The target is an envelope stress response protein of the Asp23/Gls24 family: MPSNFSNEYGHIIINEEVIAQISGVTAMECYGVVGMAARNVKDGIVHLLKGESLTKGIAVRLNENKANIDFHVIVEYGTKISAVADNLMSTVKYKVKDALGIEVESIRIFIEGVRVDKE

The starting design is a minibinder of 85 residues: GLYEDGILRIVYPDGRVYELPNEPGITEDDIARVFVAFQEVAERPTIEYVSEPRQLIITDILNNKRYRIIFYLDEGRFTVEELPN

Structure prediction before any mutation:
């Protein structure tokens, strides 16, 4: 298949990382999403990711020009979780297809925490 | 357990109880309340949201239990199913 894939590390690795970057920026623009989350493997404590570290909360797998994306997020308390998740899924699918021509096959959303207004 | 006599019951460590009767009137706000309740009672739970059908999949690692709660908002009802690990 002489298509979108390069055999060496550059093409495939770049596509996955670029997908994660677009996905992360897109997710941060979605109402109700506080940020990406990272869970420490040793103690299981969840950390909010912002800025340049967004992709640490996003796993992307490419299979035959289709992407499967896992989001680990913290959401805002009081938002409708289904509405947040549905909007995130549809917006990411659109942005990835529009920017890169890649179909998103699946999106899984793991809500690692909820930010409660402490102020 | 968790779902008996048509009522979802989540017992907090301090003894408070969140109850959600499976009666007409279930809304998206109830999904958020169920989510928050599980966040508070499970130790570091993994909670997955699935849009079709609308559901929460809760993994309670401490007790080695997994649950699926499906919300039928057009009917104002829900179901609770324990999943195999």
């Amino acid at each position: 298949m002489p298509s979108n894939f390069s055999n060496e590390y550059g093409h495939i690795i770049i596509n996955e990382e670029v997908i994660a970057q677009i996905s992360g920026v897109t997710a941060m623009e979605c109402y109700g999403v506080v940020g990406m989350a990272a869970r420490n493997v040793k103690d299981g404590i969840v950390h909010l990711l912002k800025g340049e570290s967004l992709t640490k909360g996003i796993a992307v797998r490419l299979n035959e020009n289709k992407a499967n994306i896992d989001f680990h997020v913290i959401v805002e308390y009081g938002t409708k979780i289904s509405a947040v998740a549905d909007n995130l899924m549809s917006t990411v699918k659109y942005k990835v297809k529009d920017a890169l021509g890649i179909e998103v096959e699946s999106i899984r959303i793991f809500i690692e925490g909820v930010r409660v207004d402490k102020e | 357990g968790l779902y008996e006599d048509g009522i979802l019951r989540i017992v907090y460590p301090d003894g408070r109880v969140y109850e959600l009767p499976n009666e007409p009137g279930i809304t998206e706000d109830d999904i958020a309340r169920v989510f928050v309740a599980f966040q508070e009672v499970a130790e570091r739970p993994t909670i997955e949201y699935v849009s079709e059908p609308r559901q929460l999949i809760i993994t309670d690692i401490l007790n080695n239990k997994r649950y699926r709660i499906i919300f039928y908002l057009d009917e104002g009802r829900f179901t609770v199913e324990e999943l195999p690990n």

The site on the target includes a helix bearing Ile81, Ser82, Ala85, Asp86 and Met89, a mostly extended stretch from Arg108 to Val116, the loop residues Tyr77 and Lys80, and the strand residues Arg39 and Gly44. All structures and outcomes here are computed, not measured, so real binding may differ. Each trial alters the parent, meaning the best design so far, and is compared with it.

Trial 1 puts tryptophan in place of Asp29, in the binder's first helix. The starting design has no reliable placement on the target, so its residues have no known partners. Does the substitution make the binder less effective?

Prediction: Yes, less effective. A small acid gives way to a bulky aromatic ring, but the variant has no reliable placement either, so contacts cannot explain the loss.

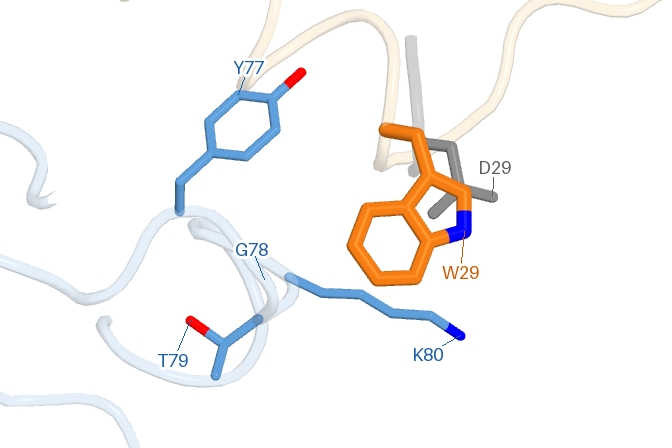
Tryptophan (new, orange) in place of binder Asp29 (old, gray), with target Tyr77, Thr79 and Lys80 in blue. The close-ups each come from a single predicted structure, whose polar contacts are dashed; the text follows the consensus of the predictions, so the two can differ.

Trial 2 combines glutamine in place of Glu28, in the same helix, with tyrosine in place of Pro45, in a binder loop. Is this variant a stronger or weaker binder than the parent?

Prediction: Weaker. Its position on the target remains uncertain, and the loss of a charge cannot be separated from the loss of a rigid proline.

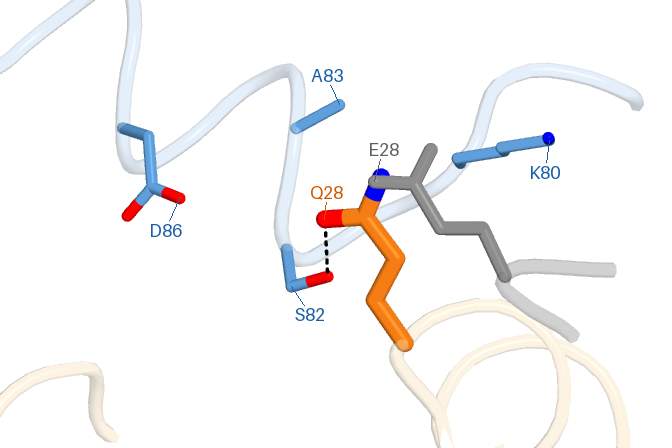
Glutamine in place of binder Glu28, with target Lys80, Ser82 and Asp86.

In trial 3, does serine in place of Ile31, in the binder's first helix, weaken the interaction with the target?

Prediction: Yes, it weakens it. There are no dependable contacts to consult, though trading a hydrophobic side chain for a small polar one may loosen the helix's packing.

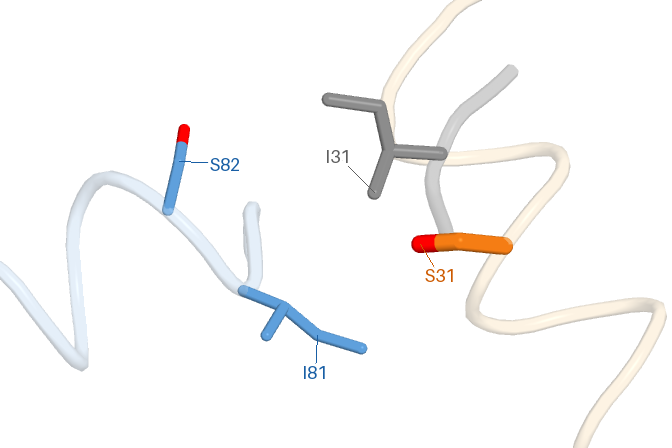
Serine in place of binder Ile31, with target Ile81 and Ser82.

In trial 4, would leucine in place of the binder's Glu28 disrupt binding?

Prediction: Yes, binding suffers, and the complex stays ill defined. Leucine suits helices, so the cost may lie in giving up glutamate's charge or hydrogen bonding.

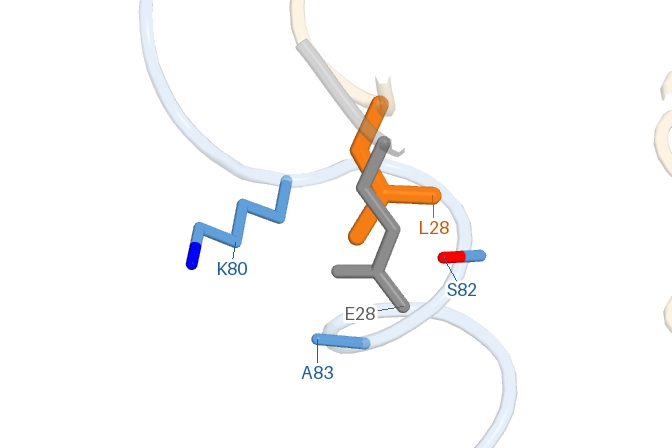
Leucine in place of binder Glu28, with target Lys80, Ser82 and Ala83.

Trial 5 moves to the binder's third strand. Does histidine in place of Tyr49 render the binder less effective?

Prediction: Yes, less effective. Histidine offers a smaller, more polar ring, but without a trustworthy pose the loss cannot be traced to any contact.

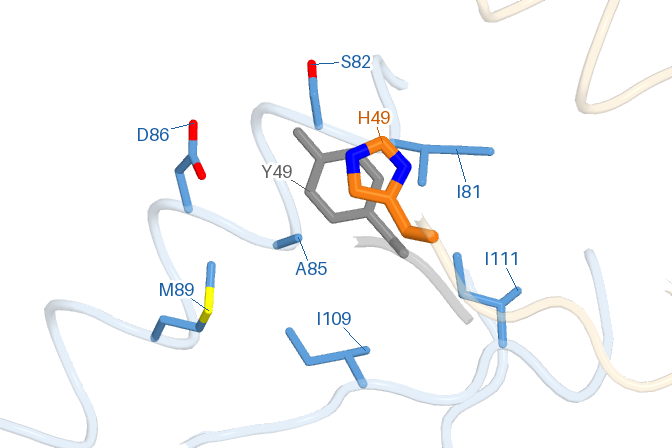
Histidine in place of binder Tyr49, with target Ala85, Asp86, Met89 and Ile109.

Trial 6 gives the binder arginine in place of Glu28 and, in a loop, glycine in place of Arg44. Does the variant bind more strongly or more weakly than the parent?

Prediction: More weakly. One substitution reverses a charge, while the other removes a charge and frees the backbone. No clear pose emerges, and either could be responsible.

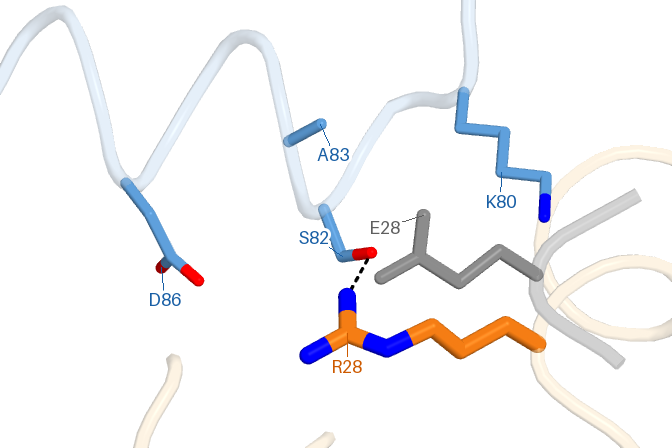
Arginine in place of binder Glu28, with target Lys80, Ser82 and Asp86.

Trial 7 pairs aspartate in place of Arg44 with tryptophan in place of Thr46, on the binder's third strand. Do they weaken the interaction?

Prediction: Yes, the interaction weakens. The reversed charge or the added bulk might be at fault, but the binder's placement is too uncertain to say.

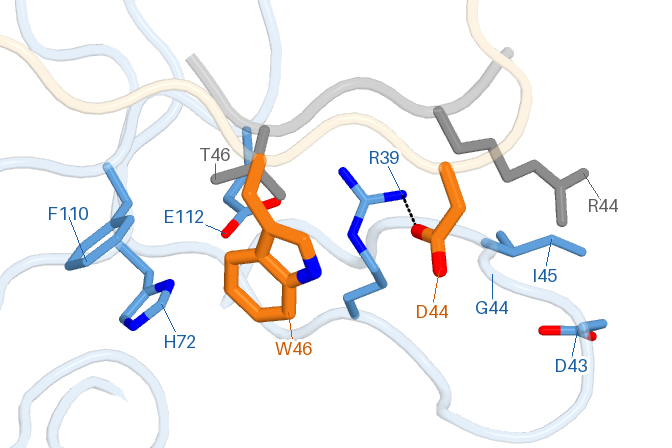
Aspartate and tryptophan in place of binder Arg44 and Thr46, with target Arg39, Asp43, Phe110 and Glu112.

In trial 8, would proline in place of the binder's Glu28 disrupt binding?

Prediction: Yes, binding is impaired, again with no settled pose. Proline can strain a helix, but every replacement tried here has come in a poorer variant, which hints that glutamate itself is useful.

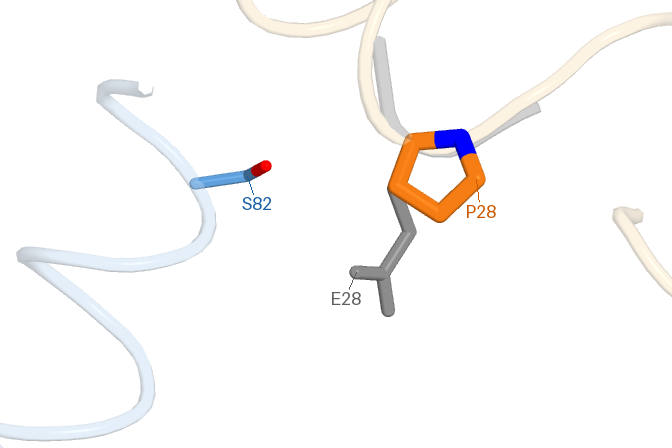
Proline in place of binder Glu28, with the old binder laid onto the new pose and target Ser82 drawn.

Trial 9 puts glutamine in place of Lys65, on the fifth strand of the still unplaced starting design. Does this make the binder less effective?

Prediction: No, more effective, and the variant becomes the parent. The binder now takes a definite position on the target, yet Gln65 makes no lasting contact there. The benefit is presumably indirect, and the contacts do not explain it.

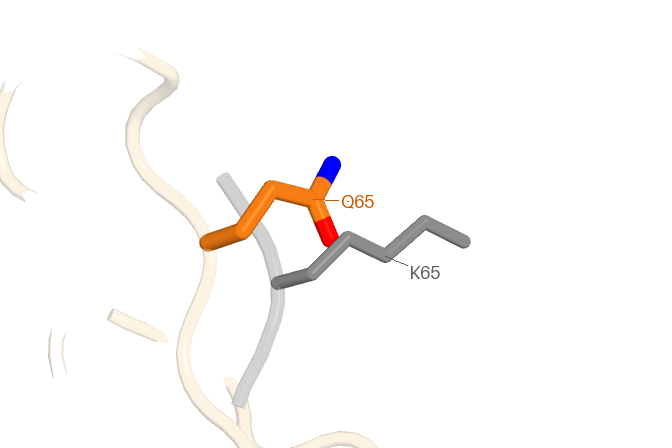
Glutamine in place of binder Lys65, with no target residue near enough to draw.

Trial 10 puts leucine in place of Phe38, a residue of the binder's first helix with no consistent target contact. Is the variant a stronger or weaker binder than the parent?

Prediction: Weaker, and the pose becomes uncertain again. The ring may support the binder's own fold, so a residue can matter without touching the target.

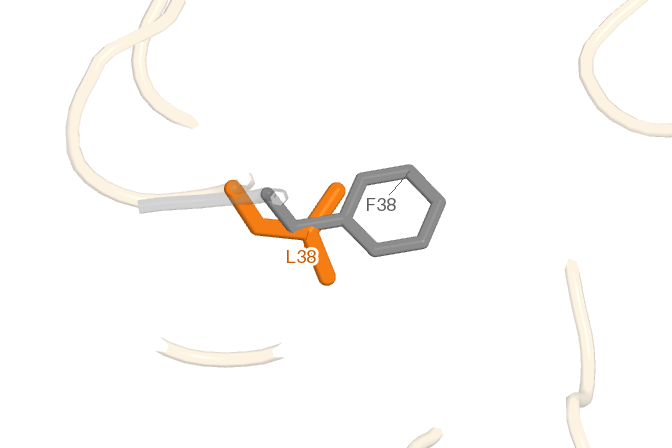
Leucine in place of binder Phe38, with no target residue near enough to draw.

Trial 11 puts tryptophan in place of the binder's Tyr49, which rests against target Ser82 and Ala85 and shares a backbone hydrogen bond with target Ile109. Does this weaken the interaction?

Prediction: Yes, it does. Tryptophan keeps those contacts and adds target Ile81, while binder Glu28 and Ser51 pick up target Lys80 and Asp86, respectively. However, binder Asp29 loses its salt bridge to target Lys80, Thr46 its hydrogen bond to target Arg39, and Gln39 its contact with target Val114. The larger ring may shift the binder at a net cost.

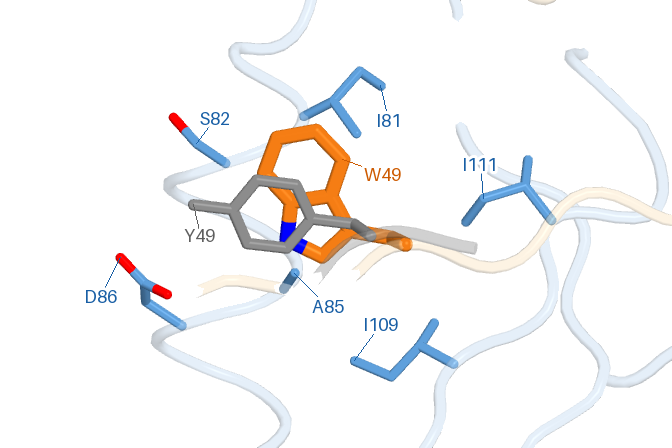
Tryptophan in place of binder Tyr49, with target Ile81, Ser82, Ala85 and Ile109.

Trial 12 gives the binder isoleucine in place of Phe35 and glycine in place of Arg54. The helical Phe35 lies against target Ile81, Ile111 and Val114, and the loop residue Arg54 forms a salt bridge with target Asp86. Would the pair disrupt binding?

Prediction: No, binding is greatly enhanced, and both substitutions are carried forward. Ile35 keeps target Ile111 and Val114, while Gly54 has no regular partner. Binder Glu28 now meets target Lys80 and hydrogen-bonds to the backbone of target Ile81, and binder Val36 reaches target Val114. Binder Asp29, Gln39 and Arg44 give up contacts with target Lys80, Val114 and Gly44, respectively. The binder may be settling into a better seat, though this trial cannot credit either substitution alone.

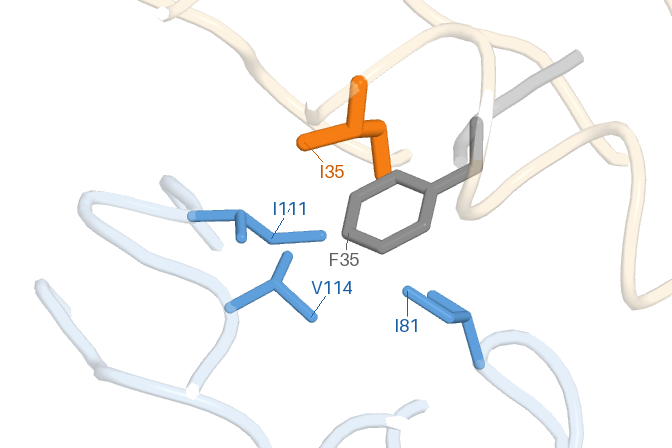
Isoleucine in place of binder Phe35, with target Ile81, Ile111 and Val114.

Trial 13 puts asparagine in place of binder Arg44, which hydrogen-bonds to the backbone of target Val41, and leucine in place of Asp60, on the binder's fourth strand and without a stable target contact. Do they render the binder less effective?

Prediction: No, more effective, and this is the new parent. Asn44 only grazes target Arg39 and Gly44, and Leu60 finds no firm partner. Elsewhere, binder Val36 and Ile47 gain packing against target Val116 and Ile111, and Tyr49 gains a hydrogen bond to target Asp86. These may outweigh the packing that binder Ile35, Thr46 and Glu48 lose with target Ile111, Phe110 and Arg108. Which substitution helps is unresolved.

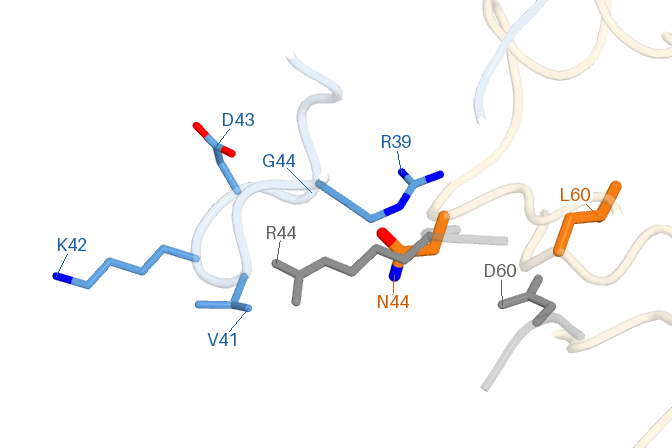
Asparagine and leucine in place of binder Arg44 and Asp60, with target Arg39, Val41 and Gly44.

Trial 14 again puts tryptophan in place of binder Tyr49, which now lies along target Ser82, Ala85, Asp86 and Met89 and hydrogen-bonds to Asp86 and the backbone of Ile109. Is the variant stronger or weaker than this parent?

Prediction: Weaker. Tryptophan keeps the backbone bond and touches target Ser82, Ala85 and Ile109, but loses Asp86 and Met89. With histidine also unfavorable, tyrosine's size and hydroxyl seem the best match for this stretch of the target helix.

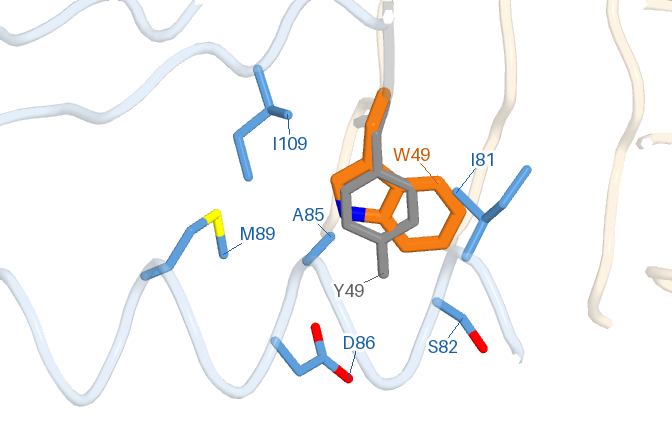
Tryptophan in place of binder Tyr49, with target Ser82, Ala85, Asp86 and Met89.

Trial 15 puts serine in place of Asp29 and histidine in place of Arg33, in the binder's first helix. Both original residues hydrogen-bond to target Tyr77, and the arginine also leans on it. Do the substitutions weaken the interaction?

Prediction: No, it is essentially unaffected, and the parent stays. Both new side chains merely brush Tyr77, suggesting that those hydrogen bonds add little, as is common where water competes for them.

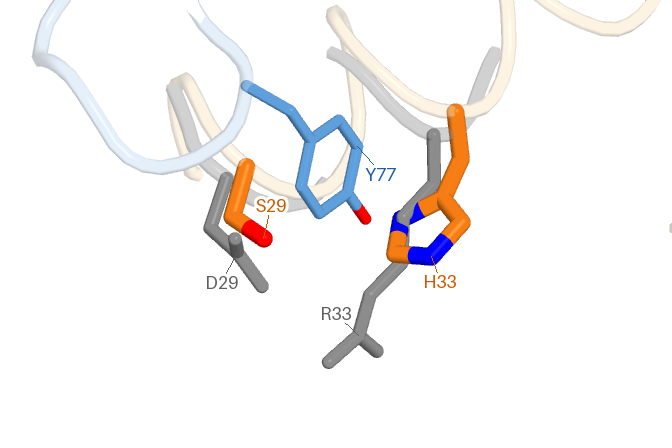
Serine and histidine in place of binder Asp29 and Arg33, with target Tyr77.

Trial 16 puts phenylalanine in place of binder Ile35, which at this stage touches only target Val114. Would restoring the original residue disrupt binding?

Prediction: No, it greatly enhances binding, and the variant becomes the parent. Phe35 spreads across target Glu112, Gly113 and Val114, while binder Thr46 gains hydrogen bonds to target Arg39 and Glu112 and contact with Phe110. Binder Gln39 loses its packing against target Gly113. A broad ring probably covers the flat surface around a glycine better than isoleucine can. This also suggests that Gly54 drove the gain in trial 12, although the parent has changed since.

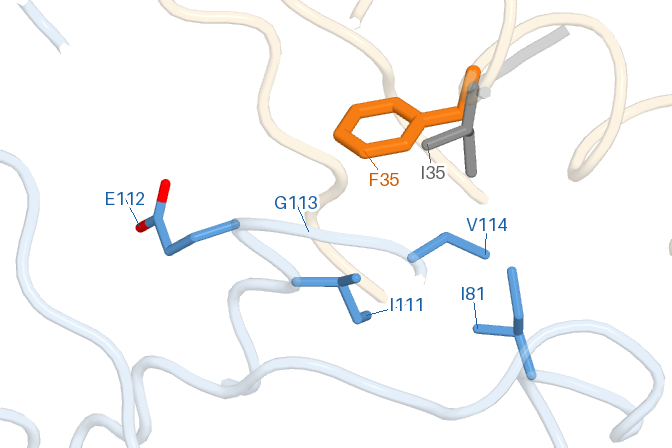
Phenylalanine in place of binder Ile35, with target Ile111, Glu112, Gly113 and Val114.

In trial 17, does lysine in place of binder Arg33, which rests on target Tyr77, make the binder less effective?

Prediction: No, about equally effective, so the parent is kept. Lysine rests on Tyr77 too, and together with trial 15 this points to a tolerant position.

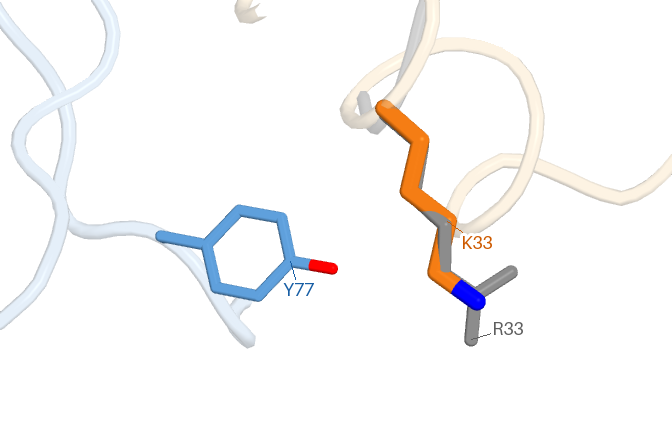
Lysine in place of binder Arg33, with target Tyr77.

Trial 18 puts phenylalanine in place of Ser51, a binder loop residue that skims target Asp86 and Met89, and tryptophan in place of Leu56, which meets target Ile81 from the binder's fourth strand. Is this a stronger or weaker binder than the parent?

Prediction: Much weaker. Phe51 presses against target Ala85, Asp86 and Met89, and Trp56 against target Ile81 and Ser82, but binder Tyr49 loses its packing with Asp86. The large rings may crowd a surface that the tyrosine already serves, though the blame cannot be divided between them.

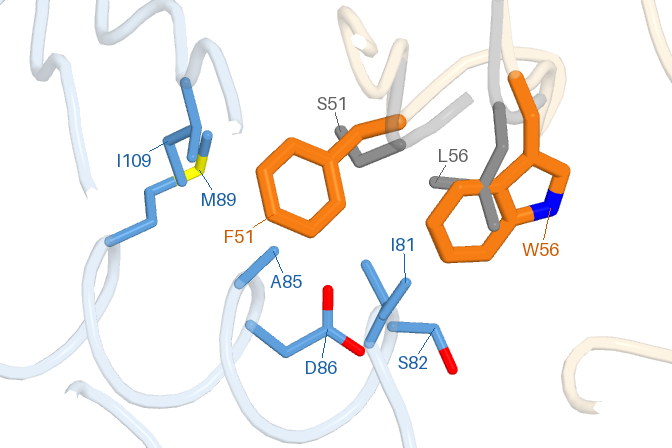
Phenylalanine and tryptophan in place of binder Ser51 and Leu56, with target Ile81, Ser82, Asp86 and Met89.

The best design overall is the one from trial 16: GLYEDGILRIVYPDGRVYELPNEPGITEDDIARVFVAFQEVAENPTIEYVSEPGQLIITLILNNQRYRIIFYLDEGRFTVEELPN

It carries Asn44, Gly54, Leu60 and Gln65, with Phe35 restored. Its interface is modelled with confidence, and it is predicted to bind far better than the starting design.

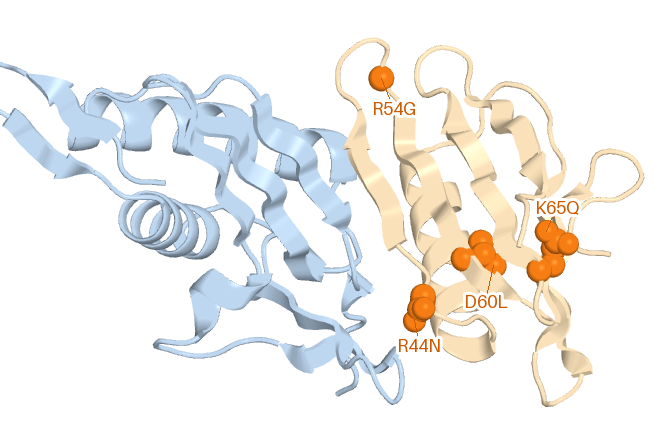
The whole final complex, with the target pale blue, the binder pale orange and the side chains that differ from the start as orange spheres.

Against this target, the predictions favor a binder strand that pairs with the target's strand, through backbone hydrogen bonds from binder Ile47 and Tyr49 to target Ile111 and Ile109. Position 49 does best with tyrosine, which lies along the target helix and hydrogen-bonds to its Asp86. Position 46 suits a small polar threonine, which bonds to target Arg39 and Glu112 and joins binder Glu48 against target Phe110. Binder Leu56 adds hydrophobic contact with target Ile81.

On the binder helix, the predictions favor an aromatic Phe35 over target Glu112 to Val114, a compact hydrophobic Val36 against target Tyr77, Val114 and Val116, and an acidic Glu28 beside target Lys80, hydrogen-bonding to the backbone of target Ile81 and Ser82. Binder positions 29 and 33 look forgiving. Gln65 helps without a direct contact, while Gly54, Asn44 and Leu60 come from favorable pairs and are untested alone.

The predictions argue against replacing the binder's Glu28 or Tyr49, shrinking Ile31 or Phe38, and placing large aromatics at 51 and 56 together. An added contact seems worthwhile only when the rest of the interface can accommodate it.